# A nanobody against the archaeal KEOPS Pcc1-like subunit

A tyrosine stands on a β-strand in the middle of this site, with charged strand residues to one side and a loop and helix to the other. The target is the Pcc1-like subunit of the archaeal KEOPS complex, and the binder was a 121-residue nanobody. All structures and outcomes here were computed by modelling, and none was measured in an assay.

Target sequence: MIYGEFEIELGEHSGIIYNSLIPELRNIPSQKSNIYLALDGGTVKIRAEAEDIVSLRAALNTWLRFIKIAYDMVVIK

Starting nanobody: QVQLVESGGGLVQPGGSLRLSCAASGIDLEFSAVGWYRQAPGKQRELVARSISSDYTNYADSVKGRFTISRDNDKSTVYLQMNSLKPEDTAVYYCNIEPVKNGNEEDNESWGQGTQVTVSS

Computed backbone of the complex, before any changes:
């Protein structure tokens, strides 16, 4: 099992974006993968655990896309 | 594998203060919601405080303004500062830690053994 993390400084938008990610998180079964979220002082952090580097890349890219979608909804809305 | 050990309870006079600590091992607090619950004899366990981050903290009405939950992720410790204690605060206090992760939240939560707080003149 390997893991990767990334964090994005989102400033005043961090709370709203974090909360919008919770439903996406709940749609992923616990038996299939491990995805963790954190919120700290304007920063949103994602940790993904996967069996190999290909799966890890896919998980991290998926969650970066979810954040981009949420950001667009907050900023562009 | 997760172990939570509460400490800092004791006997205190009304109006006094206590600081509870919860030492956590086997879990990453950074990615967790943390909380304190209490249970008085003959009553159901009730929420005292719960926090995802400093900006997302919730308190029971009975303790607002008197209790403060905090954490130190680097020391893997959760705190409850209790001020202006009242006899009604007498209970066993439990630490609760739940990773914010995919799946069912109830399946991932962890509880400590509890620490007794007694407020009596």
């Amino acid at each position: 099992m390997i893991y990767g993390e990334f964090e994005i400084e989102l400033g005043e938008h961090s709370g709203i974006i974090y909360n919008s990610l919770i439903p996406e998180l709940r749609n992923i079964p616990s038996q299939k993968s491990n995805i963790y979220l954190a919120l700290d002082g304007g920063t949103v952090k994602i940790r993904a655990e996967a069996e190999d580097i290909v799966s890890l890349r896919a998980a991290l890219n998926t969650w970066l896309r979810f954040i981009k979608i949420a950001y667009d909804m907050v900023v562009i809305k | 594998q997760v172990q939570l050990v509460e400490s800092g309870g004791g006997l205190v006079q009304p109006g006094g203060s206590l600081r509870l600590s919860c030492a956590a091992s086997g879990i990453d607090l950074e990615f967790s919601a943390v909380g304190w619950y209490r249970q008085a004899p003959g009553k159901q366990r009730e929420l005292v405080a719960r926090s995802i981050s400093s900006d997302y903290t919730n308190y029971a009405d009975s303790v607002k303004g008197r209790f403060t939950i905090s954490r130190d992720n680097d020391k893997s410790t959760v705190y409850l500062q209790m001020n202006s204690l009242k006899p009604e605060d007498t209970a066993v206090y439990y630490c609760n830690i739940e990773p914010v992760k995919n799946g069912n939240e109830e399946d991932n939560e962890s509880w400590g053994q509890g620490t007794q707080v007694t407020v009596s003149s």

Numbering runs sequentially along each chain and follows no antibody scheme. Each step mutated the reference, meaning the best design up to that point, and was compared with it.

## First contacts of the CDR loops

With Glu30 to Trp, Phe31 to Ser, Ser53 to Glu and Gly103 to Asp introduced, the binder's predicted affinity fell sharply. In the starting design, Glu30 formed a salt bridge with target Lys45, and Phe31 lay against target Tyr36, Leu37, Ala38, Lys45 and Arg47. Ser53 touched target Leu39, while Gly103 shared a backbone hydrogen bond with target Ile28. The variant could not be placed reliably, and no single mutation could be blamed.

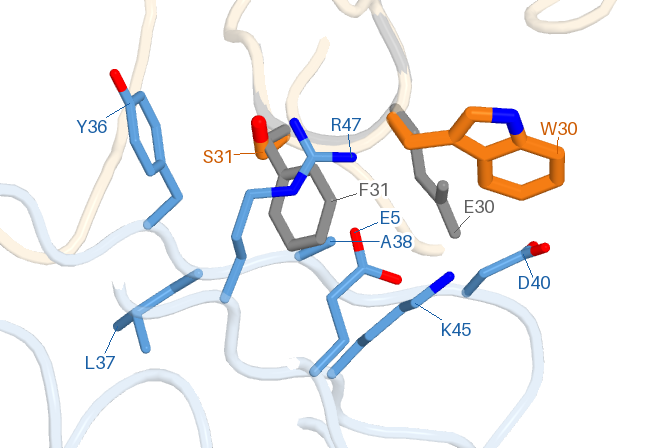
Phe31 to Ser and Glu30 to Trp, laid onto the earlier pose near target Tyr36, Lys45 and Arg47, with old side chains gray, new ones orange and target residues blue. Only one of the repeated predictions is pictured each time, with dashes for its possible hydrogen bonds; the text follows the consensus of the predictions, so the two can differ.

What Asn102 to Leu produced was much weaker predicted binding. This CDR3 asparagine nestled against target Leu25 and Ile28 and hydrogen-bonded to the backbone of target Ile28, Pro29, Ser33 and Ile35. Leucine is similar in size but lacks the side-chain amide, which probably explains why no dependable pose emerged.

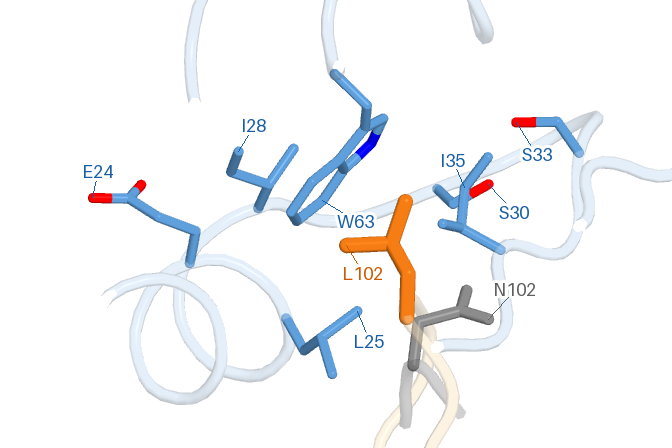
Asn102 to Leu beside target Leu25, Ile28, Ser33 and Ile35.

The modelled grip of the Tyr56 to His variant on the target tightened. In CDR2, the smaller ring rested on target Gly15 and Leu39 just as tyrosine had, so the local contacts did not explain the gain. Elsewhere, binder Glu98 acquired a salt bridge with target Arg26. The His56 design became the reference.

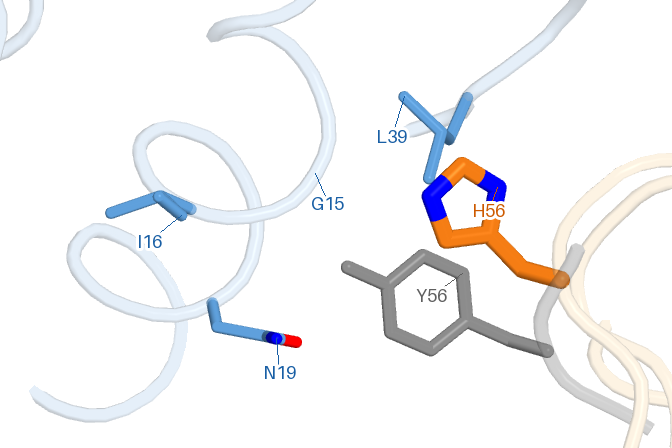
Tyr56 to His beside target Gly15, Asn19 and Leu39.

For Asn102 to Val, the computed verdict was a large loss. Like leucine, valine offers no side-chain hydrogen bonds to the target backbone, and the model again failed to settle on a pose. Nonpolar bulk seemed a poor substitute for the amide.

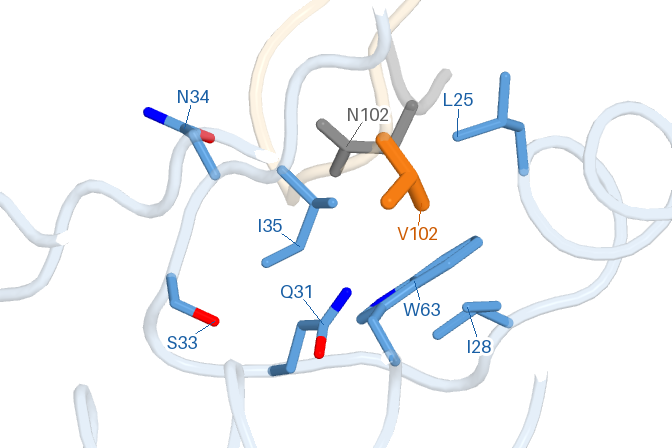
Asn102 to Val beside target Leu25, Ile28 and Ile35.

## The strand face and the neighbouring loop

Phe31 to Ile, applied to the reference, yielded a far looser predicted binder. The CDR1 phenyl ring had spanned the target's strands from Tyr36 to Arg47, whereas isoleucine reached only Tyr36. Binder Pro99 also came to rest on that tyrosine, and binder Glu30 approached the like charge of target Glu7. A short, branched side chain apparently could not cover this broad surface.

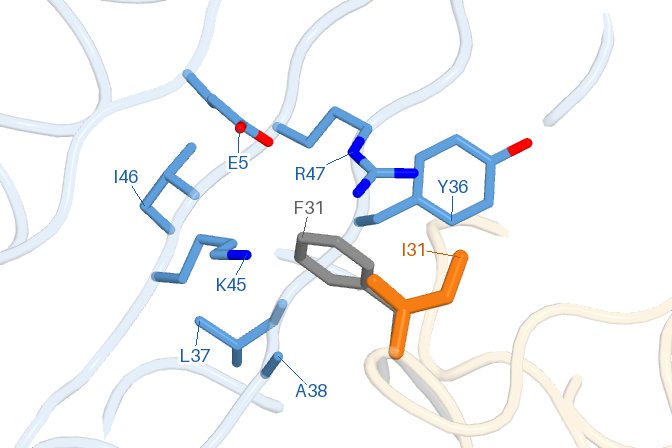
Phe31 to Ile beside target Tyr36, Ala38, Lys45 and Arg47.

With Gly103 to Trp introduced, predicted affinity fell. Glycine's backbone hydrogen bond to target Ile28 disappeared, and the indole only grazed target Ser30. The salt bridge from binder Glu98 to target Arg26 and some CDR2 packing also went. Glycine's flexibility may have helped CDR3 approach the target loop.

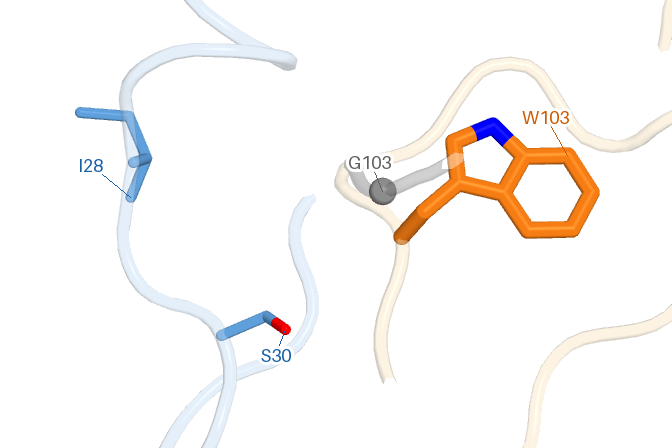
Gly103 to Trp beside target Ile28 and Ser30.

What Phe31 to Ile, Ile52 to Val, Asp55 to Gly and Val100 to Thr together produced was much weaker modelled binding, without a trustworthy pose. Ile52 had contacted target Tyr18 and Leu39, Asp55 had brushed target Gly41, and Val100 had paired its backbone with target Leu37. Ile31 had already been costly alone, so this step said little about the other mutations.

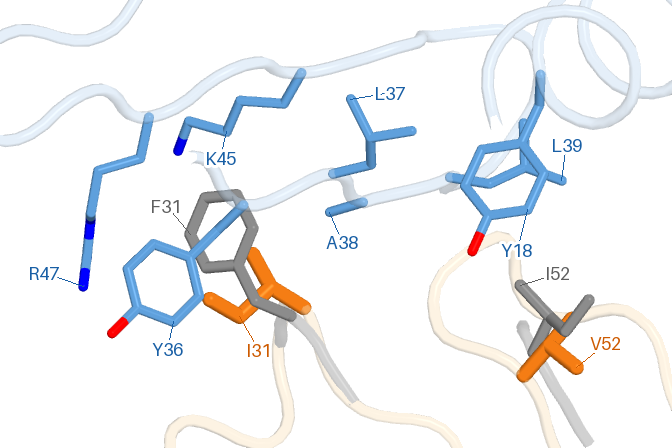
Phe31 to Ile and Ile52 to Val, laid onto the earlier pose near target Tyr18, Tyr36 and Leu39.

The predicted grip of the variant carrying Glu30 to Leu, Phe31 to Met, Lys101 to Tyr and Gly103 to Met loosened greatly. The mutations removed the charge paired with target Lys45, the ring on the strands, the lysine bonded to target Asn34 and the glycine beside target Ile28. No reliable complex was found, and their effects could not be separated.

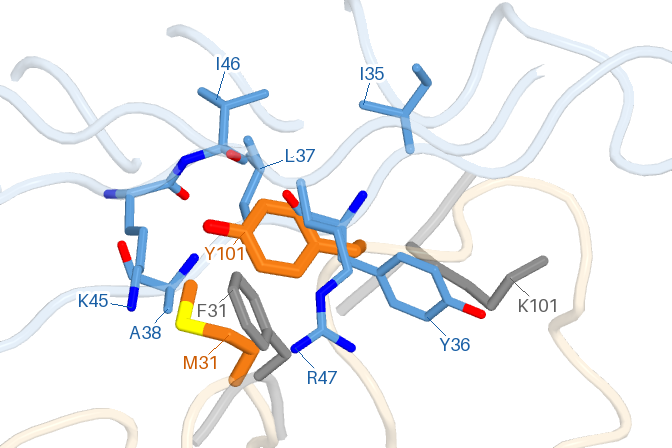
Phe31 to Met and Lys101 to Tyr, laid onto the earlier pose near target Tyr36, Leu37 and Arg47.

## Charged side chains and their neighbours

For Glu30 to Lys, the computed verdict was a loss. The lysine exchanged the salt bridge with target Lys45 for one with target Glu5, yet still lay against Lys45, where like charges may have repelled. Binder Phe31 gained some packing, but His56 left target Gly15 and Glu98 lost its bridge to target Arg26.

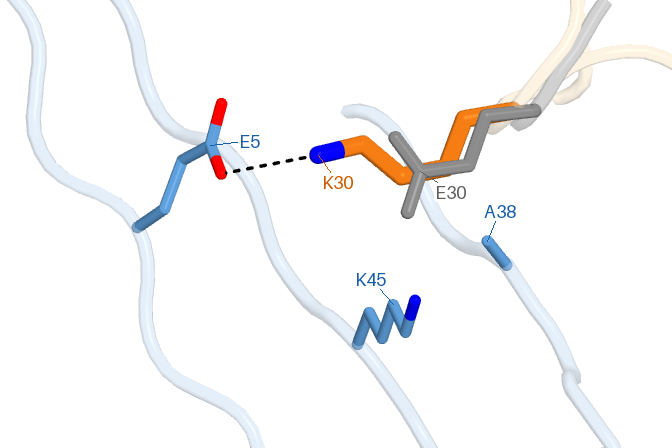
Glu30 to Lys beside target Glu5, Ala38 and Lys45.

Lys101 to Gln, applied to the reference, yielded a looser predicted binder. This CDR3 lysine had lain along target Tyr36 and hydrogen-bonded to target Asn34 and, through the backbone, to target Arg26. Glutamine kept only the tyrosine contact, and binder Gly103 lost its bond to target Ile28. Lysine's length and charge may both have helped seat the loop.

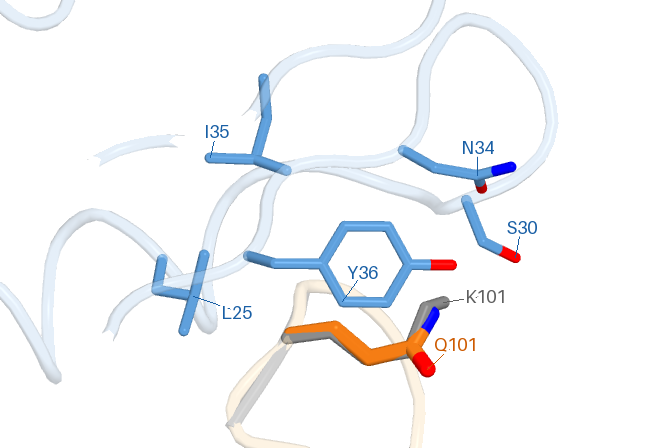
Lys101 to Gln beside target Asn34, Ile35 and Tyr36.

With Phe31 to Tyr, Ile52 to Val, Asp55 to Ser and Gly103 to Asp introduced, predicted affinity fell. Tyr31 and Val52 preserved their predecessors' contacts, and new hydrogen bonds joined Ser55 to the backbone of target Gly41 and His56 to target Asn19. However, Asp103 made no lasting contact, and binder Lys101 and Asn102 each lost a hydrogen bond. This pattern suggested trouble in CDR3, although Asp103 was not tested alone.

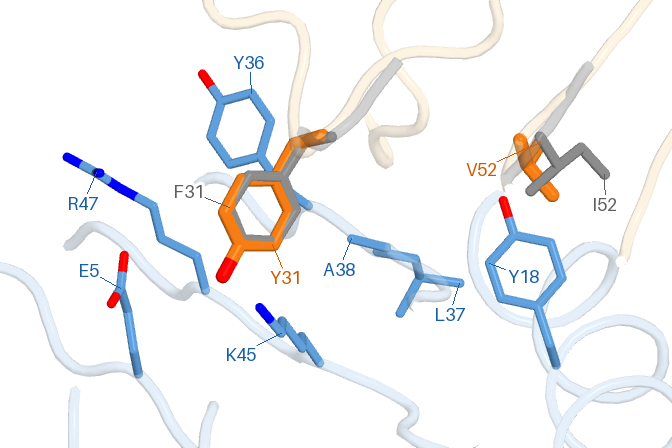
Phe31 to Tyr and Ile52 to Val beside target Tyr18, Tyr36 and Arg47.

What Lys101 to Asp produced was far weaker predicted binding, with no convincing pose. Aspartate reverses the charge and is shorter even than glutamine. It plausibly could neither lie along target Tyr36 nor replace the bond to target Asn34.

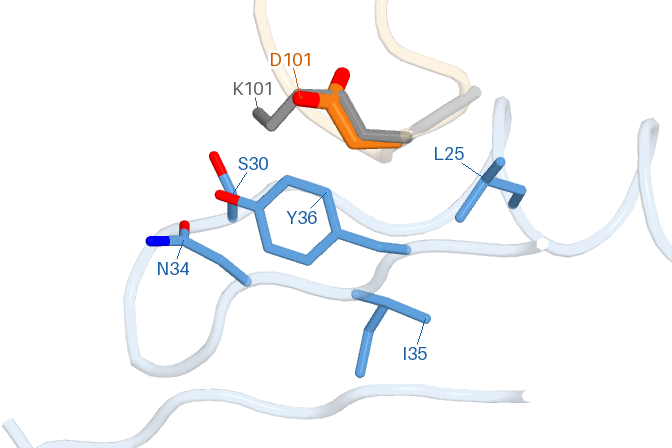
Lys101 to Asp beside target Asn34, Ile35 and Tyr36.

The modelled grip of the variant with Val100 to Ala, Asn102 to Thr, Gly103 to Tyr and Glu105 to Leu loosened drastically. These CDR3 positions had supplied packing on target Leu37, hydrogen bonds to the target backbone and the Glu105 salt bridge to target Arg26. The pose became uncertain, in keeping with earlier replacements of Asn102, but no mutation was isolated.

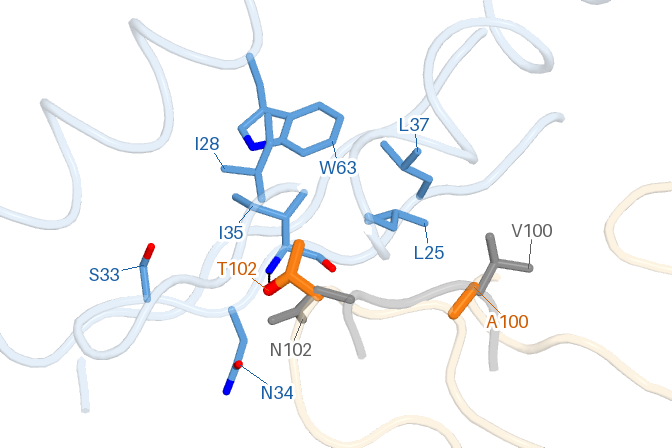
Asn102 to Thr and Val100 to Ala beside target Ile28, Ile35 and Leu37.

For Phe31 to Glu, the computed verdict was a large loss, and the binder could not be positioned with confidence. Although target Lys45 and Arg47 flanked the ring, an opposite charge did not replace it. Taken with Ile31, this suggested that the patch favored a broad, flat side chain.

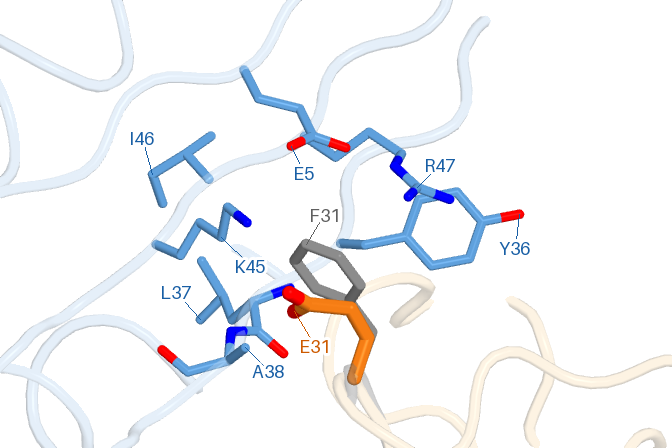
Phe31 to Glu, laid onto the earlier pose near target Tyr36, Lys45 and Arg47.

## The rim around the target's tyrosines

Asp28 to Leu, applied to the reference, yielded a tighter predicted binder. The CDR1 aspartate had formed a salt bridge with target Arg47 in the starting design but by now scarcely reached it. Leucine packed against both Arg47 and target Tyr36, probably replacing a marginal polar contact with useful nonpolar cover. Binder Phe31 also reached target Glu5, while His56 left target Gly15. Leu28 joined His56 in the reference.

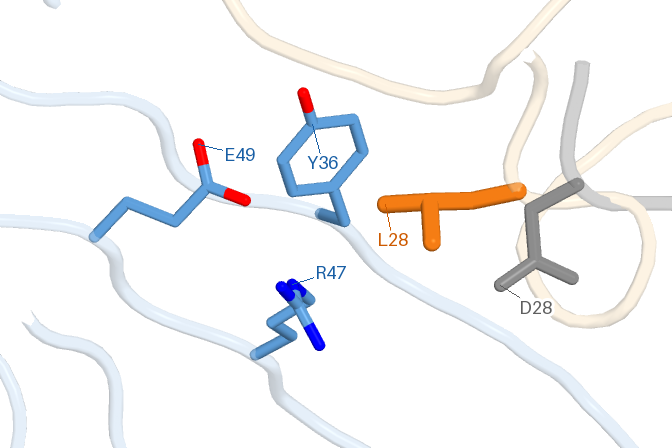
Asp28 to Leu beside target Tyr36, Arg47 and Glu49.

With Glu98 to Ala introduced, predicted affinity fell. In this reference the CDR3 glutamate had no persistent target contact, and alanine made none either. Binder Asn102, however, lost its bonds to the backbone of target Ile28 and Pro29, despite new bonds from CDR3 to target Asn34 and Arg26. Glu98 may have helped shape the loop.

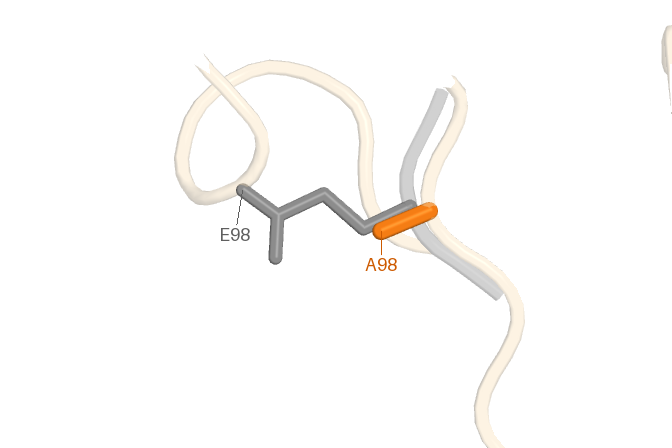
Glu98 to Ala, with no target residue close enough to be drawn.

What Ala33 to Ile, Val34 to Leu, Ile52 to Val and Pro99 to Leu together produced was tighter predicted binding. Leu99 in CDR3 packed on target Tyr36, which proline had only skimmed. Val52 touched target Leu39 as well as Tyr18, and Ile33 in CDR1 came just within reach of Tyr18. Position 34 stayed out of contact, and binder Phe31 lost its contact with target Glu5. Added nonpolar packing was a plausible cause, but the credit belonged to the group, and all four mutations were carried forward.

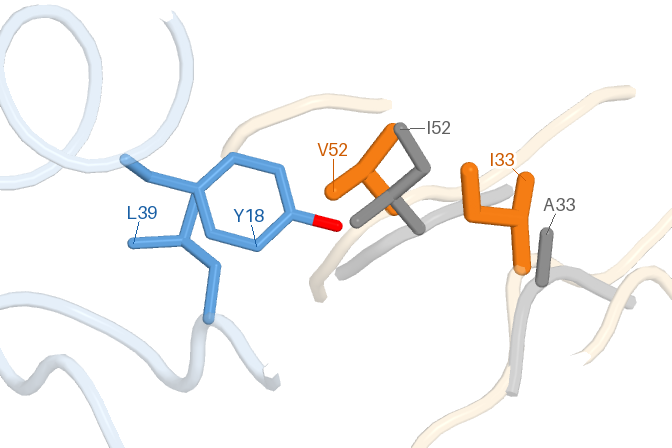
Ile52 to Val and Ala33 to Ile beside target Tyr18 and Leu39.

The modelled grip of the Ile33 to Leu variant loosened. Both isomers made only glancing contact with target Tyr18, so the contacts did not account for the difference.

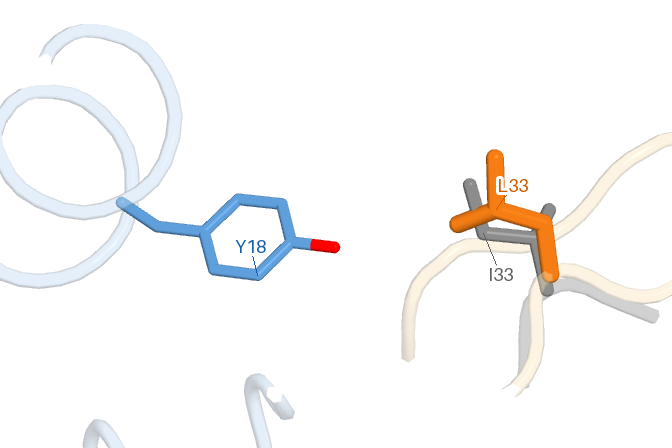
Ile33 to Leu beside target Tyr18.

For Val52 to Ile, the computed verdict was neutral. Either side chain packed on target Tyr18 and Leu39, suggesting that the valine had contributed little to the earlier joint gain. The reference kept Val52.

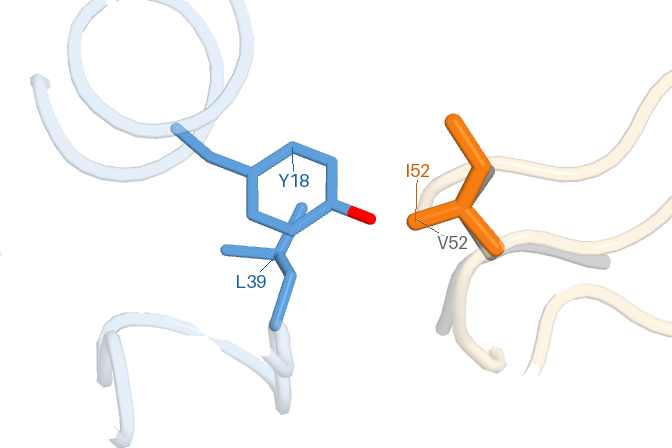
Val52 to Ile beside target Tyr18 and Leu39.

## The interface as a whole

The best design combined Asp28 to Leu, Ala33 to Ile, Val34 to Leu, Ile52 to Val, Tyr56 to His and Pro99 to Leu. It was predicted to bind far better than the starting nanobody, and its interface was modelled with confidence.

Final nanobody: QVQLVESGGGLVQPGGSLRLSCAASGILLEFSILGWYRQAPGKQRELVARSVSSDHTNYADSVKGRFTISRDNDKSTVYLQMNSLKPEDTAVYYCNIELVKNGNEEDNESWGQGTQVTVSS

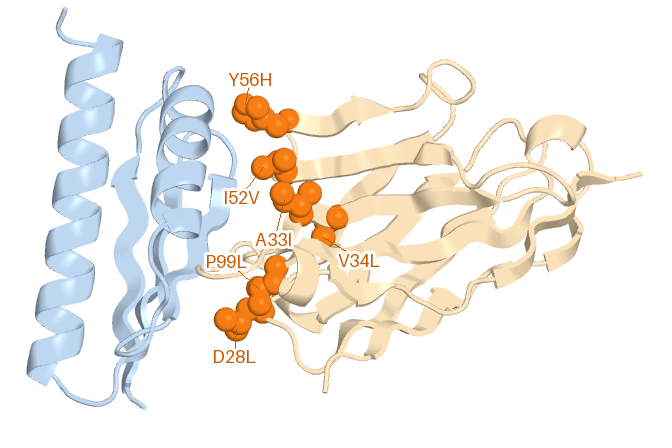
The whole final complex, with the target pale blue, the binder pale orange and the side chains that differ from the start shown as orange spheres.

On the target's strands, the predictions favored a flat aromatic ring at binder position 31, an acid at 30 facing target Lys45, and leucine at 28 against target Tyr36 and Arg47. Leu99 added cover on that tyrosine, though it was tested only in a group. Near target Tyr18 and Leu39, they preferred isoleucine to leucine at binder position 33 and histidine to tyrosine at 56, and accepted valine or isoleucine at 52.

In CDR3, they favored keeping the amide of Asn102 for the target's backbone, the long side chain of Lys101 for target Asn34 and Tyr36, and Glu98 and Gly103, probably for loop shape. Val100 paired with target Leu37 and Glu105 with target Arg26, but neither was varied alone. The changes to avoid, by these predictions, were losing the ring at binder position 31, reversing the charge at 30, shortening Lys101, making 102 nonpolar and adding bulk at 103.